The target is a FERM domain-containing protein from unclassified Candidatus Bathyarchaeota.

Target sequence: MSKIKIAVPTRGDKGLEDYVSNVFGRSEKFTIIEVADGSVVNVDVVKNPAASYKHGTGPIVVKMLTDMGVTAVAAREFGLGVSILLEQNKIKKFKVEAESQVKEIVNKILEELGA

Its site consists of two helical stretches and an adjoining loop, faced by a helical minibinder of 64 residues.

Starting binder: SRIVEEFKRLYRDLKKDPYDRRRINRLARAGRRLFGPEDINEFEKDDDNFRRFADFVFELFTRQ

Backbone model:
């Protein structure tokens, strides 16, 4: 019924087997998971365009996620400005623990959303 | 948010005199509260970079 697109900052390209990065704006990559009717239908790993900038990466990441149609993001921490921007763009935040695996993050998000 | 509205106001003031050091510093102070001191301090090493960042962030805060 519902279709959601989840973003997780990751260092690698292992998809669901990867682990959440400790950083948001400076993460090397984002793993993008599309879920439809409670099932994962796509996993894509994209380079973080903000990684090529020396600073101010949070807002750049939020713009990328918004442009991609991301509806949920999971990360260790969210700064104040990033949190406000995500909320303005209707992207739901999920705070996760260190070393959380992407596939487990997806499962918890689906449980919380009732999908 | 009070801090976002203050940032917007200070940004508009800066646009009236973009090279005024005091206006740059006031906006940077609000920026540090929103995005942390580490990133903003790096922007302040190059005022042109800071103004470009402020333009970008202001646009993001004012979109629906």
């Amino acid at each position: 019924m519902s279709k959601i697109k989840i973003a997780v900052p990751t260092r690698g390209d292992k998809g669901l087997e990867d682990y959440v990065s400790n950083v948001f704006g400076r993460s090397e990559k984002f793993t993008i998971i599309e879920v439809a009717d409670g099932s994962v239908v796509n996993v894509d790993v994209v380079k973080n365009p903000a990684a090529s900038y020396k600073h101010g990466t949070g807002p750049i990441v939020v713009k990328m996620l918004t442009d991609m149609g991301v509806t949920a993001v999971a990360a260790r921490e969210f700064g104040l400005g990033v949190s406000i921007l995500l909320e303005q763009n209707k992207i739901k935040k999920f705070k996760v623990e260190a070393e959380s695996q992407v596939k487990e993050i997806v499962n918890k998000i689906l449980e919380e959303l009732g999908a | 948010s009070r801090i976002v509205e203050e940032f917007k106001r200070l940004y508009r003031d800066l646009k009236k005199d973009p090279y005024d050091r005091r206006r740059i510093n006031r906006l940077a102070r609000a920026g540090r509260r929103l995005f942390g001191p580490e990133d903003i301090n790096e922007f302040e090493k190059d005022d042109d970079n800071f103004r470009r960042f402020a333009d970008f962030v202001f646009e993001l805060f004012t979109r629906q």

On the target, the loop spans K54 to G56, and the helical stretches run from T57 to D67 and from L80 to N89. Every structure and outcome here comes from prediction, with nothing measured at the bench. Each design is made from, and compared with, the best so far, called the baseline.

The first design makes the swap D13E in binder helix 1, where the aspartate has no lasting contact with the target. It is computed to be neutral. Glutamate also stays clear of the target and keeps the same charge, which probably explains the result. The baseline keeps D13.

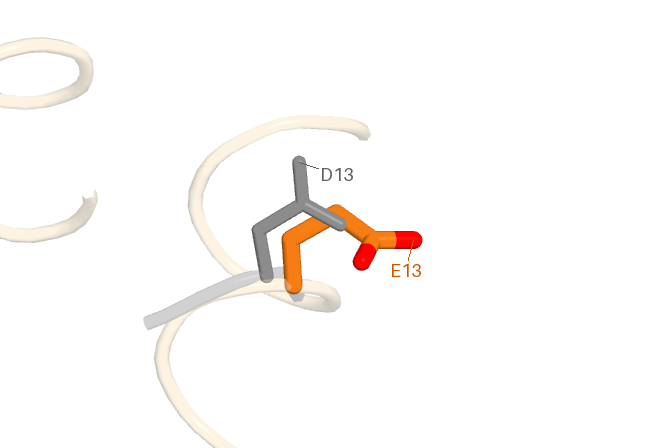
D13E, with no target residue near enough to draw; close-ups show the old side chain in gray, the new one in orange and target residues in blue. Dashes in these pictures mark polar contacts in a single prediction; the text goes by what most predictions agree on, which may be fewer bonds.

L34M changes a helix 2 leucine that rests against target G81 and shares a backbone-to-backbone hydrogen bond with it. This swap is computed to be strongly unfavorable. The binder can no longer be placed reliably. Because glycine leaves the target backbone exposed, a close fit here may depend on leucine's particular shape.

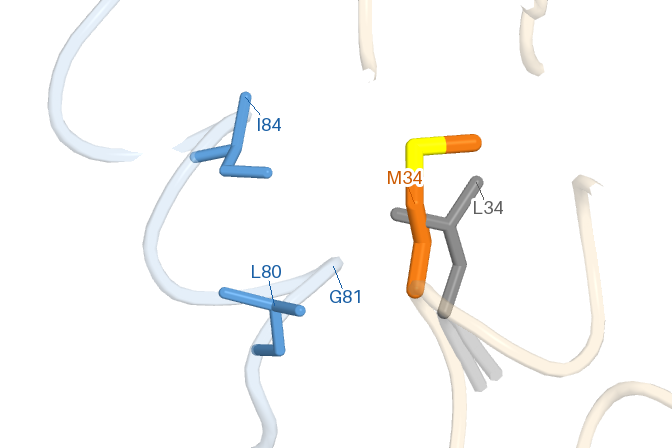
L34M beside target L80, G81 and I84.

F56L+F61M alters two aromatic residues in helix 4. Binder F56 lies against target P59, I60 and K63, while F61 touches L85 and makes a backbone hydrogen bond to Q88. The pair is computed to be favorable and becomes the baseline. L56 keeps the same partners, and M61 keeps the Q88 bond but leaves L85. Nearby, binder E59 gains a salt bridge with target K63, and binder L60 adds contact with V62 and a backbone hydrogen bond to N89. Smaller side chains may let the helix settle closer, though neither swap can be credited alone.

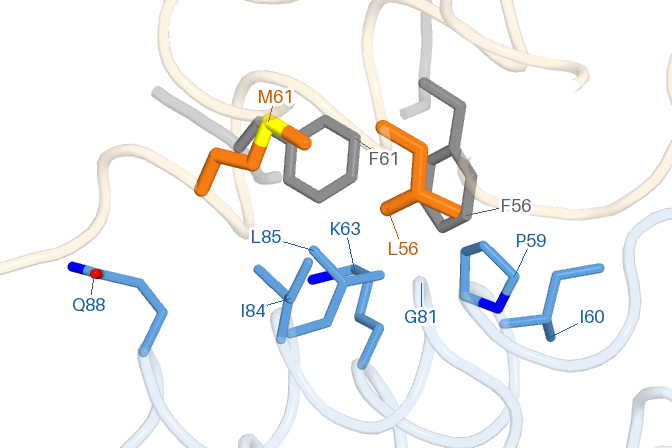
F56L+F61M among target P59, I60, K63, L85 and Q88.

L34V+R63M combines a swap opposite target G81 with one in the binder's tail. There, R63 touches target T66, forms a salt bridge with D67 and a backbone hydrogen bond to Q88, and sits near the like charge of K63. The computed effect is unfavorable. V34 retains the backbone bond but loses the packing against G81, and M63 only grazes target N89. Either loss could be responsible.

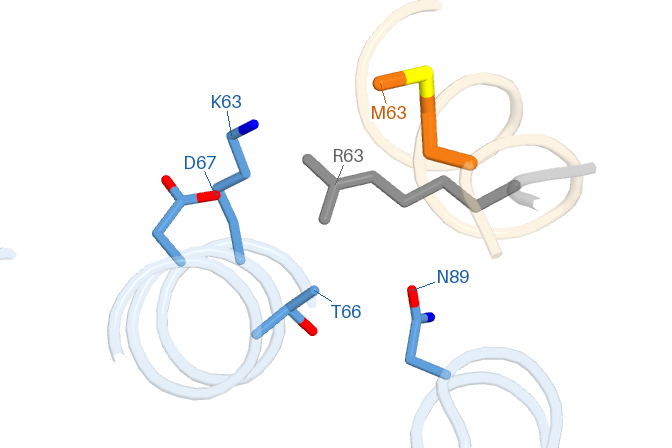
R63M, from L34V+R63M, near target K63, T66, D67 and N89.

M61L replaces a methionine whose contact is a backbone hydrogen bond to target Q88. The prediction is essentially unchanged, so M61 stays. Leucine preserves that bond and adds packing against target L85, showing that an extra contact need not improve a design.

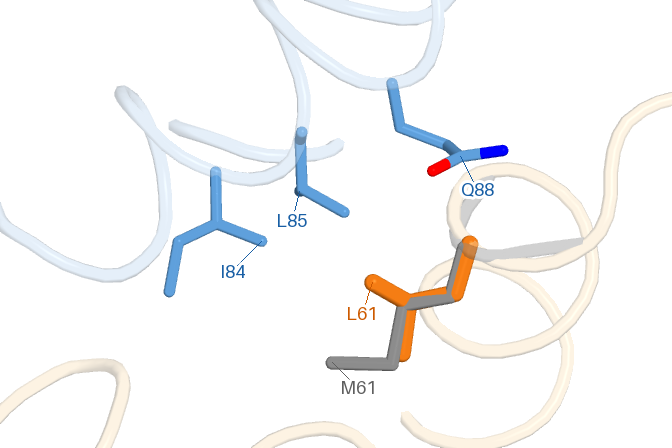
M61L next to target I84, L85 and Q88.

M61D puts an acid at the same position, opposite target Q88. It is computed to be highly unfavorable, and no dependable binding arrangement emerges. Since methionine and leucine both serve here, a likely cause is the cost of drawing a charge out of water beside the nonpolar target L85.

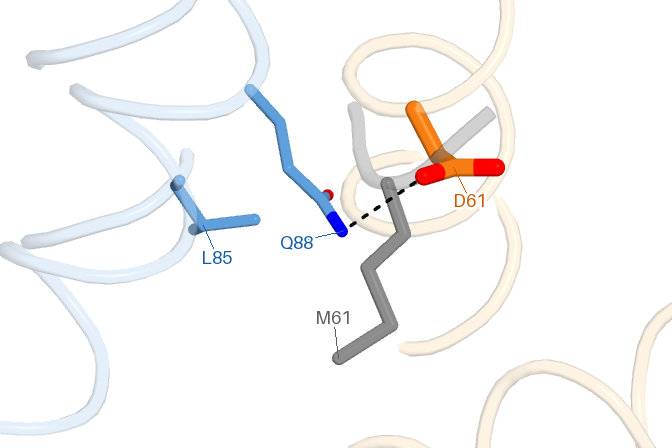
M61D with target L85 and Q88.

Next, R63M alone replaces the arginine that contacts target T66, D67 and Q88 near K63. The swap comes out neutral and is not kept. Methionine retains only the T66 contact, so losing the salt bridge may be offset by relief from charge repulsion. This also points to L34V as the likely burden in L34V+R63M.

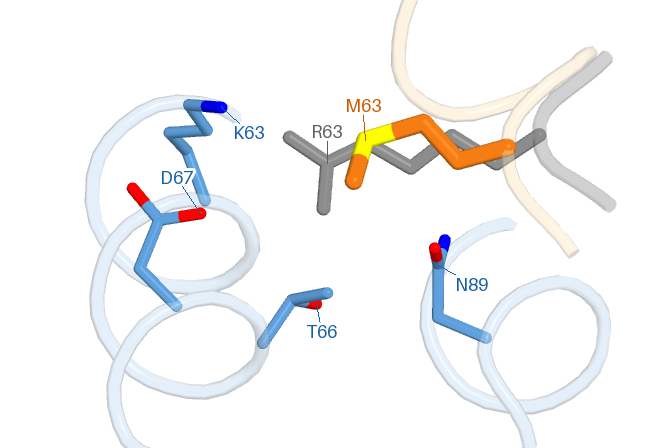
R63M facing target K63, T66, D67 and N89.

D47P changes a residue early in helix 4 that makes no consistent target contact. It is computed to be favorable and is carried forward. Proline makes none either, and binder M61 loses its bond to target Q88, so the contacts do not explain the gain. Proline often suits the first turn of a helix and may steady the binder's own fold.

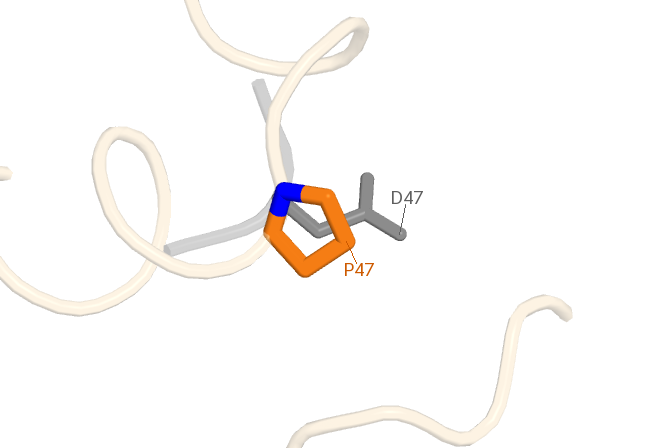
D47P, with no target residue close enough to show.

D39P+L60F involves both ends of the site. Binder D39, in helix 3, rests against target H55 and hydrogen bonds to it and to the backbone of G56. Binder L60 nestles among target P59, V62, K63 and L85, with a backbone bond to N89. Together the swaps are computed to be strongly unfavorable, leaving the binder's placement uncertain. Proline lacks aspartate's hydrogen-bonding side chain, and phenylalanine may crowd the space leucine fills, but their effects cannot be separated.

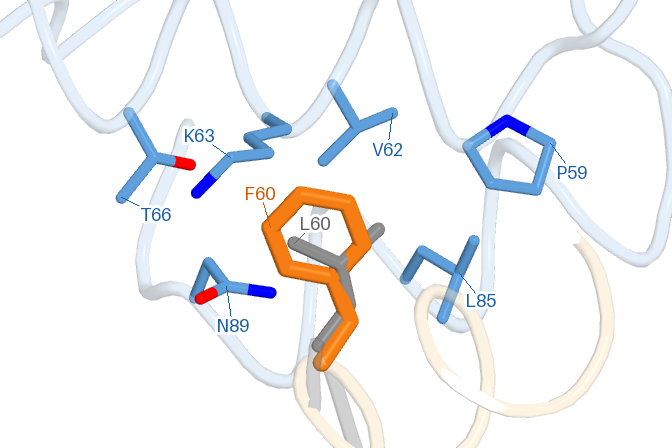
L60F, from D39P+L60F, amid target P59, V62, K63, L85 and N89.

D39Y changes only the aspartate bonded to target H55 and G56. The computed result is unfavorable. Tyrosine lies against both residues but makes neither hydrogen bond, suggesting that added bulk cannot replace polar contacts at this loop.

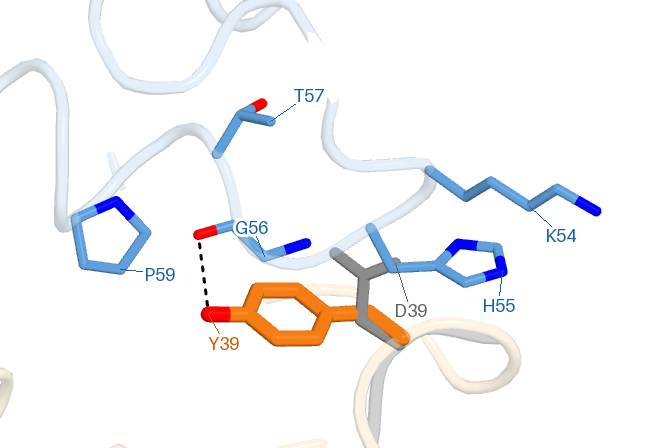
D39Y by target K54, H55, G56, T57 and P59.

D39A+L56M swaps the same aspartate along with the binder leucine touching target P59, I60 and K63. This design is computed to be unfavorable. M56 keeps those partners, but A39 merely brushes the loop. Binder F43 loses contact with target H55, binder F53 leaves G56, and the E59 salt bridge breaks, although binder V4 gains contact with I84. The missing loop hydrogen bonds are a plausible cause, though methionine may contribute.

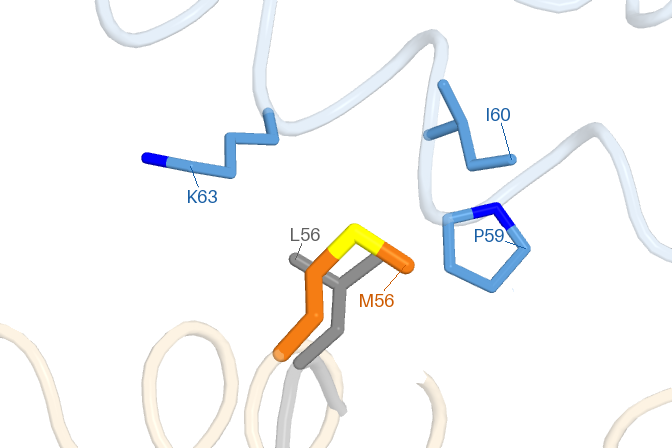
L56M, from D39A+L56M, against target P59, I60 and K63.

D39N+L56I places close chemical relatives at those positions, opposite the target loop and the P59, I60 and K63 patch. The prediction is unfavorable. N39 keeps the hydrogen bond to target G56 but loses H55, while I56 loses target I60. Aspartate's charge, leucine's shape or both may matter.

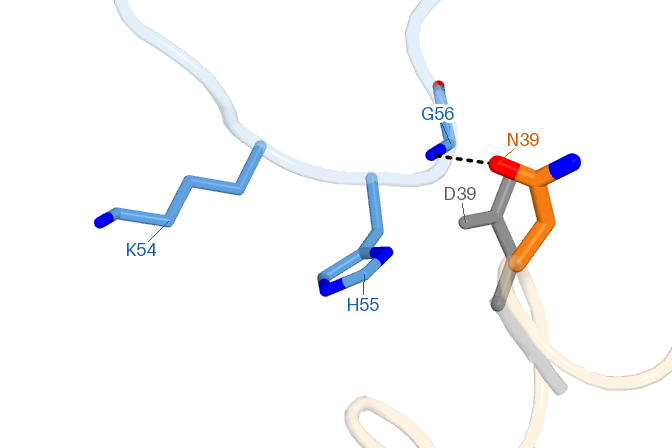
D39N, from D39N+L56I, at target K54, H55 and G56.

D39A+L56F again replaces the loop-bonding aspartate and returns phenylalanine to the position facing target P59, I60 and K63. It is computed to be very unfavorable. A39 touches H55 without hydrogen bonding, F56 keeps leucine's partners, and the E59 salt bridge is lost. This design differs from D39A+L56M only at binder position 56, so the larger drop suggests that a ring fits there less well than a flexible aliphatic chain.

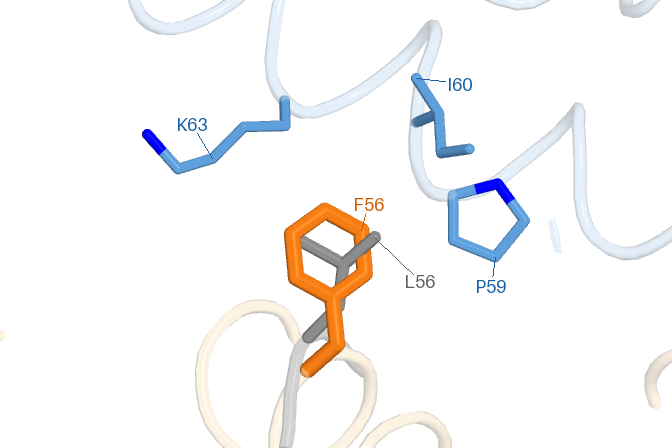
L56F, from D39A+L56F, alongside target P59, I60 and K63.

F35S exchanges a helix 2 phenylalanine that spans both target helices, touching P59, G81 and L85. The computed effect is strongly unfavorable. Serine holds no stable contact, and binder F43 leaves target G56. New contacts appear from binder I3, V4 and R52 to target I84, Q88 and Y53, respectively. The binder may be shifting once the ring no longer fills this nonpolar space.

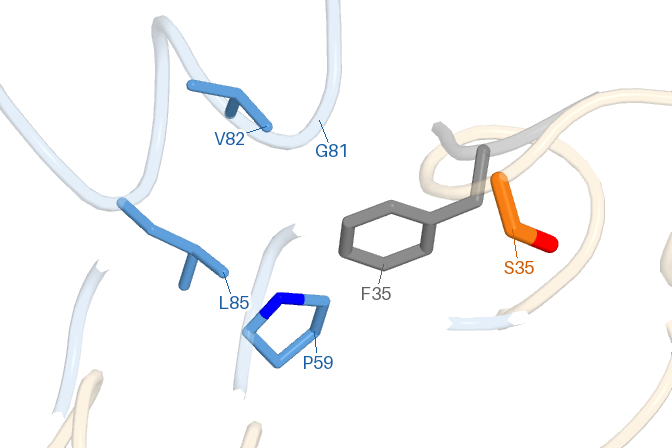
F35S opposite target P59, G81, V82 and L85.

F35N+R63L replaces that same ring together with the tail arginine, which in the current baseline only skims target N89. The combination is computed to be highly unfavorable and yields no trustworthy docked structure. Given the earlier results for F35S and R63M, loss of the ring is the likelier cause, although neither swap is isolated here.

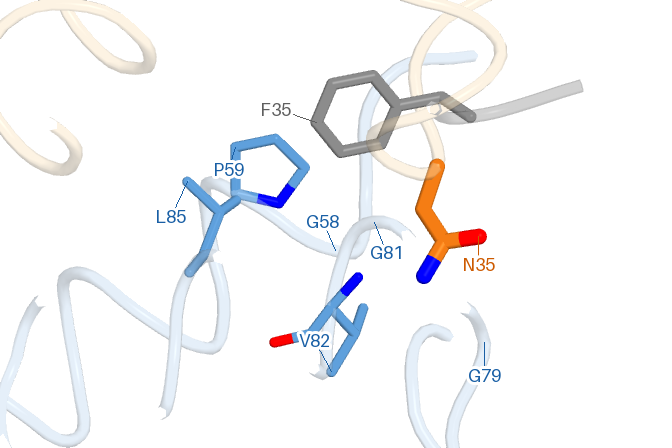
F35N, from F35N+R63L, near target P59, G81, V82 and L85.

A30V enlarges a helix 2 alanine with no persistent target contact. The swap is computed to be favorable and joins the baseline. Valine also stays off the target, but binder M61 now touches target L85 and regains its backbone bond to Q88. Fuller packing within the binder may position its interface residues better.

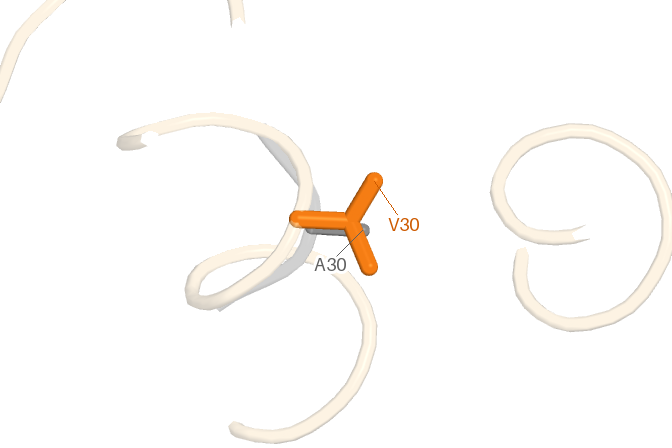
A30V, with no target residue within drawing range.

V4A+F43L trims two side chains. Binder V4, in helix 1, lightly touches target I84 and Q88, while F43, in helix 3, lies against H55 and G56. The computed outcome is favorable, making this the baseline. A4 just grazes I84, L43 keeps H55 alone, and binder L34 gains contact with target L80. Less bulk at the edges may help the center seat, but the benefit cannot be assigned to either swap.

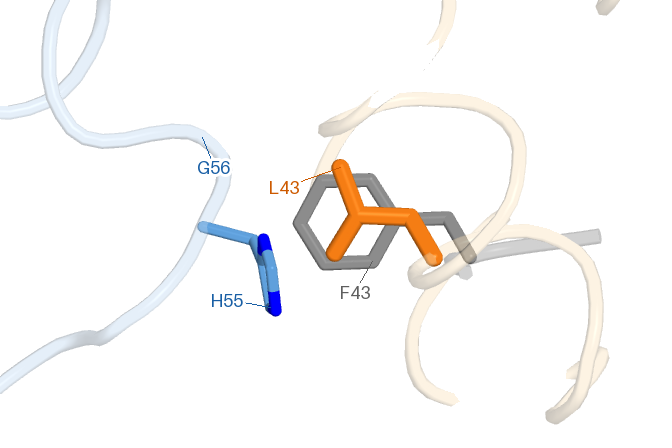
F43L, from V4A+F43L, beside target H55 and G56.

F35Y adds a hydroxyl to the ring that contacts target P59, G81 and L85. It is computed to make no appreciable difference, so F35 stays. Tyrosine keeps those contacts and adds a hydrogen bond to the G81 backbone, which may only repay the cost of removing the hydroxyl from water.

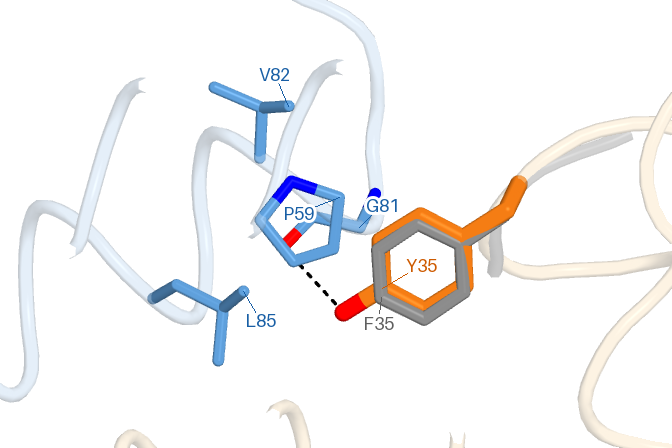
F35Y among target P59, G81, V82 and L85.

The best design overall carries V4A+A30V+F43L+D47P+F56L+F61M. It is computed to be far more favorable than the start, with a confidently predicted interface.

Final binder: SRIAEEFKRLYRDLKKDPYDRRRINRLARVGRRLFGPEDINELEKDPDNFRRFADLVFELMTRQ

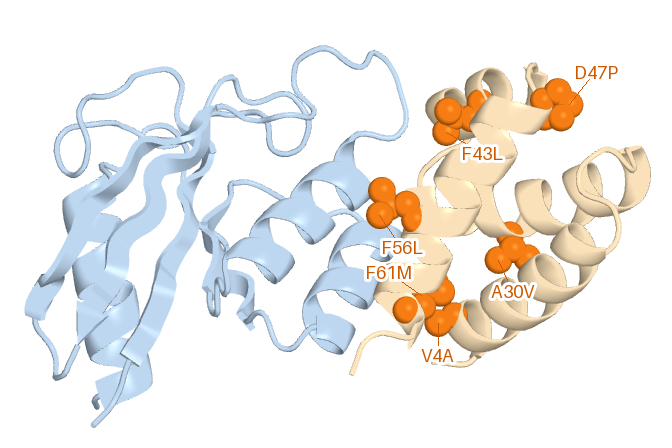
The final complex, with the target in pale blue, the binder in pale orange and side chains that differ from the start as orange spheres.

For this target, the predictions favor a nonpolar center flanked by polar contacts. At the center, they prefer leucine at binder position 34, against target L80 and G81 with a backbone bond to the glycine, and an aromatic ring, phenylalanine or tyrosine, at 35 across P59, G81 and L85. In binder helix 4, F53 and V57 cover target P59, while medium-sized aliphatic residues suit the remaining surface: leucine at 56 and 60, and methionine or leucine at 61.

On one flank, they favor aspartate at binder position 39, hydrogen bonded to target H55 and G56, with binder E42 and L43 also against H55. On the other, binder E59 pairs with target K63, whereas the salt bridge from binder R63 to target D67 appears dispensable. Away from the interface, binder V30 and P47 are favored, perhaps for supporting the fold. The predictions argue against methionine or valine at 34, small polar residues at 35, replacing aspartate at 39 and an acid at 61, and less certainly against aromatic bulk at 56 or 60.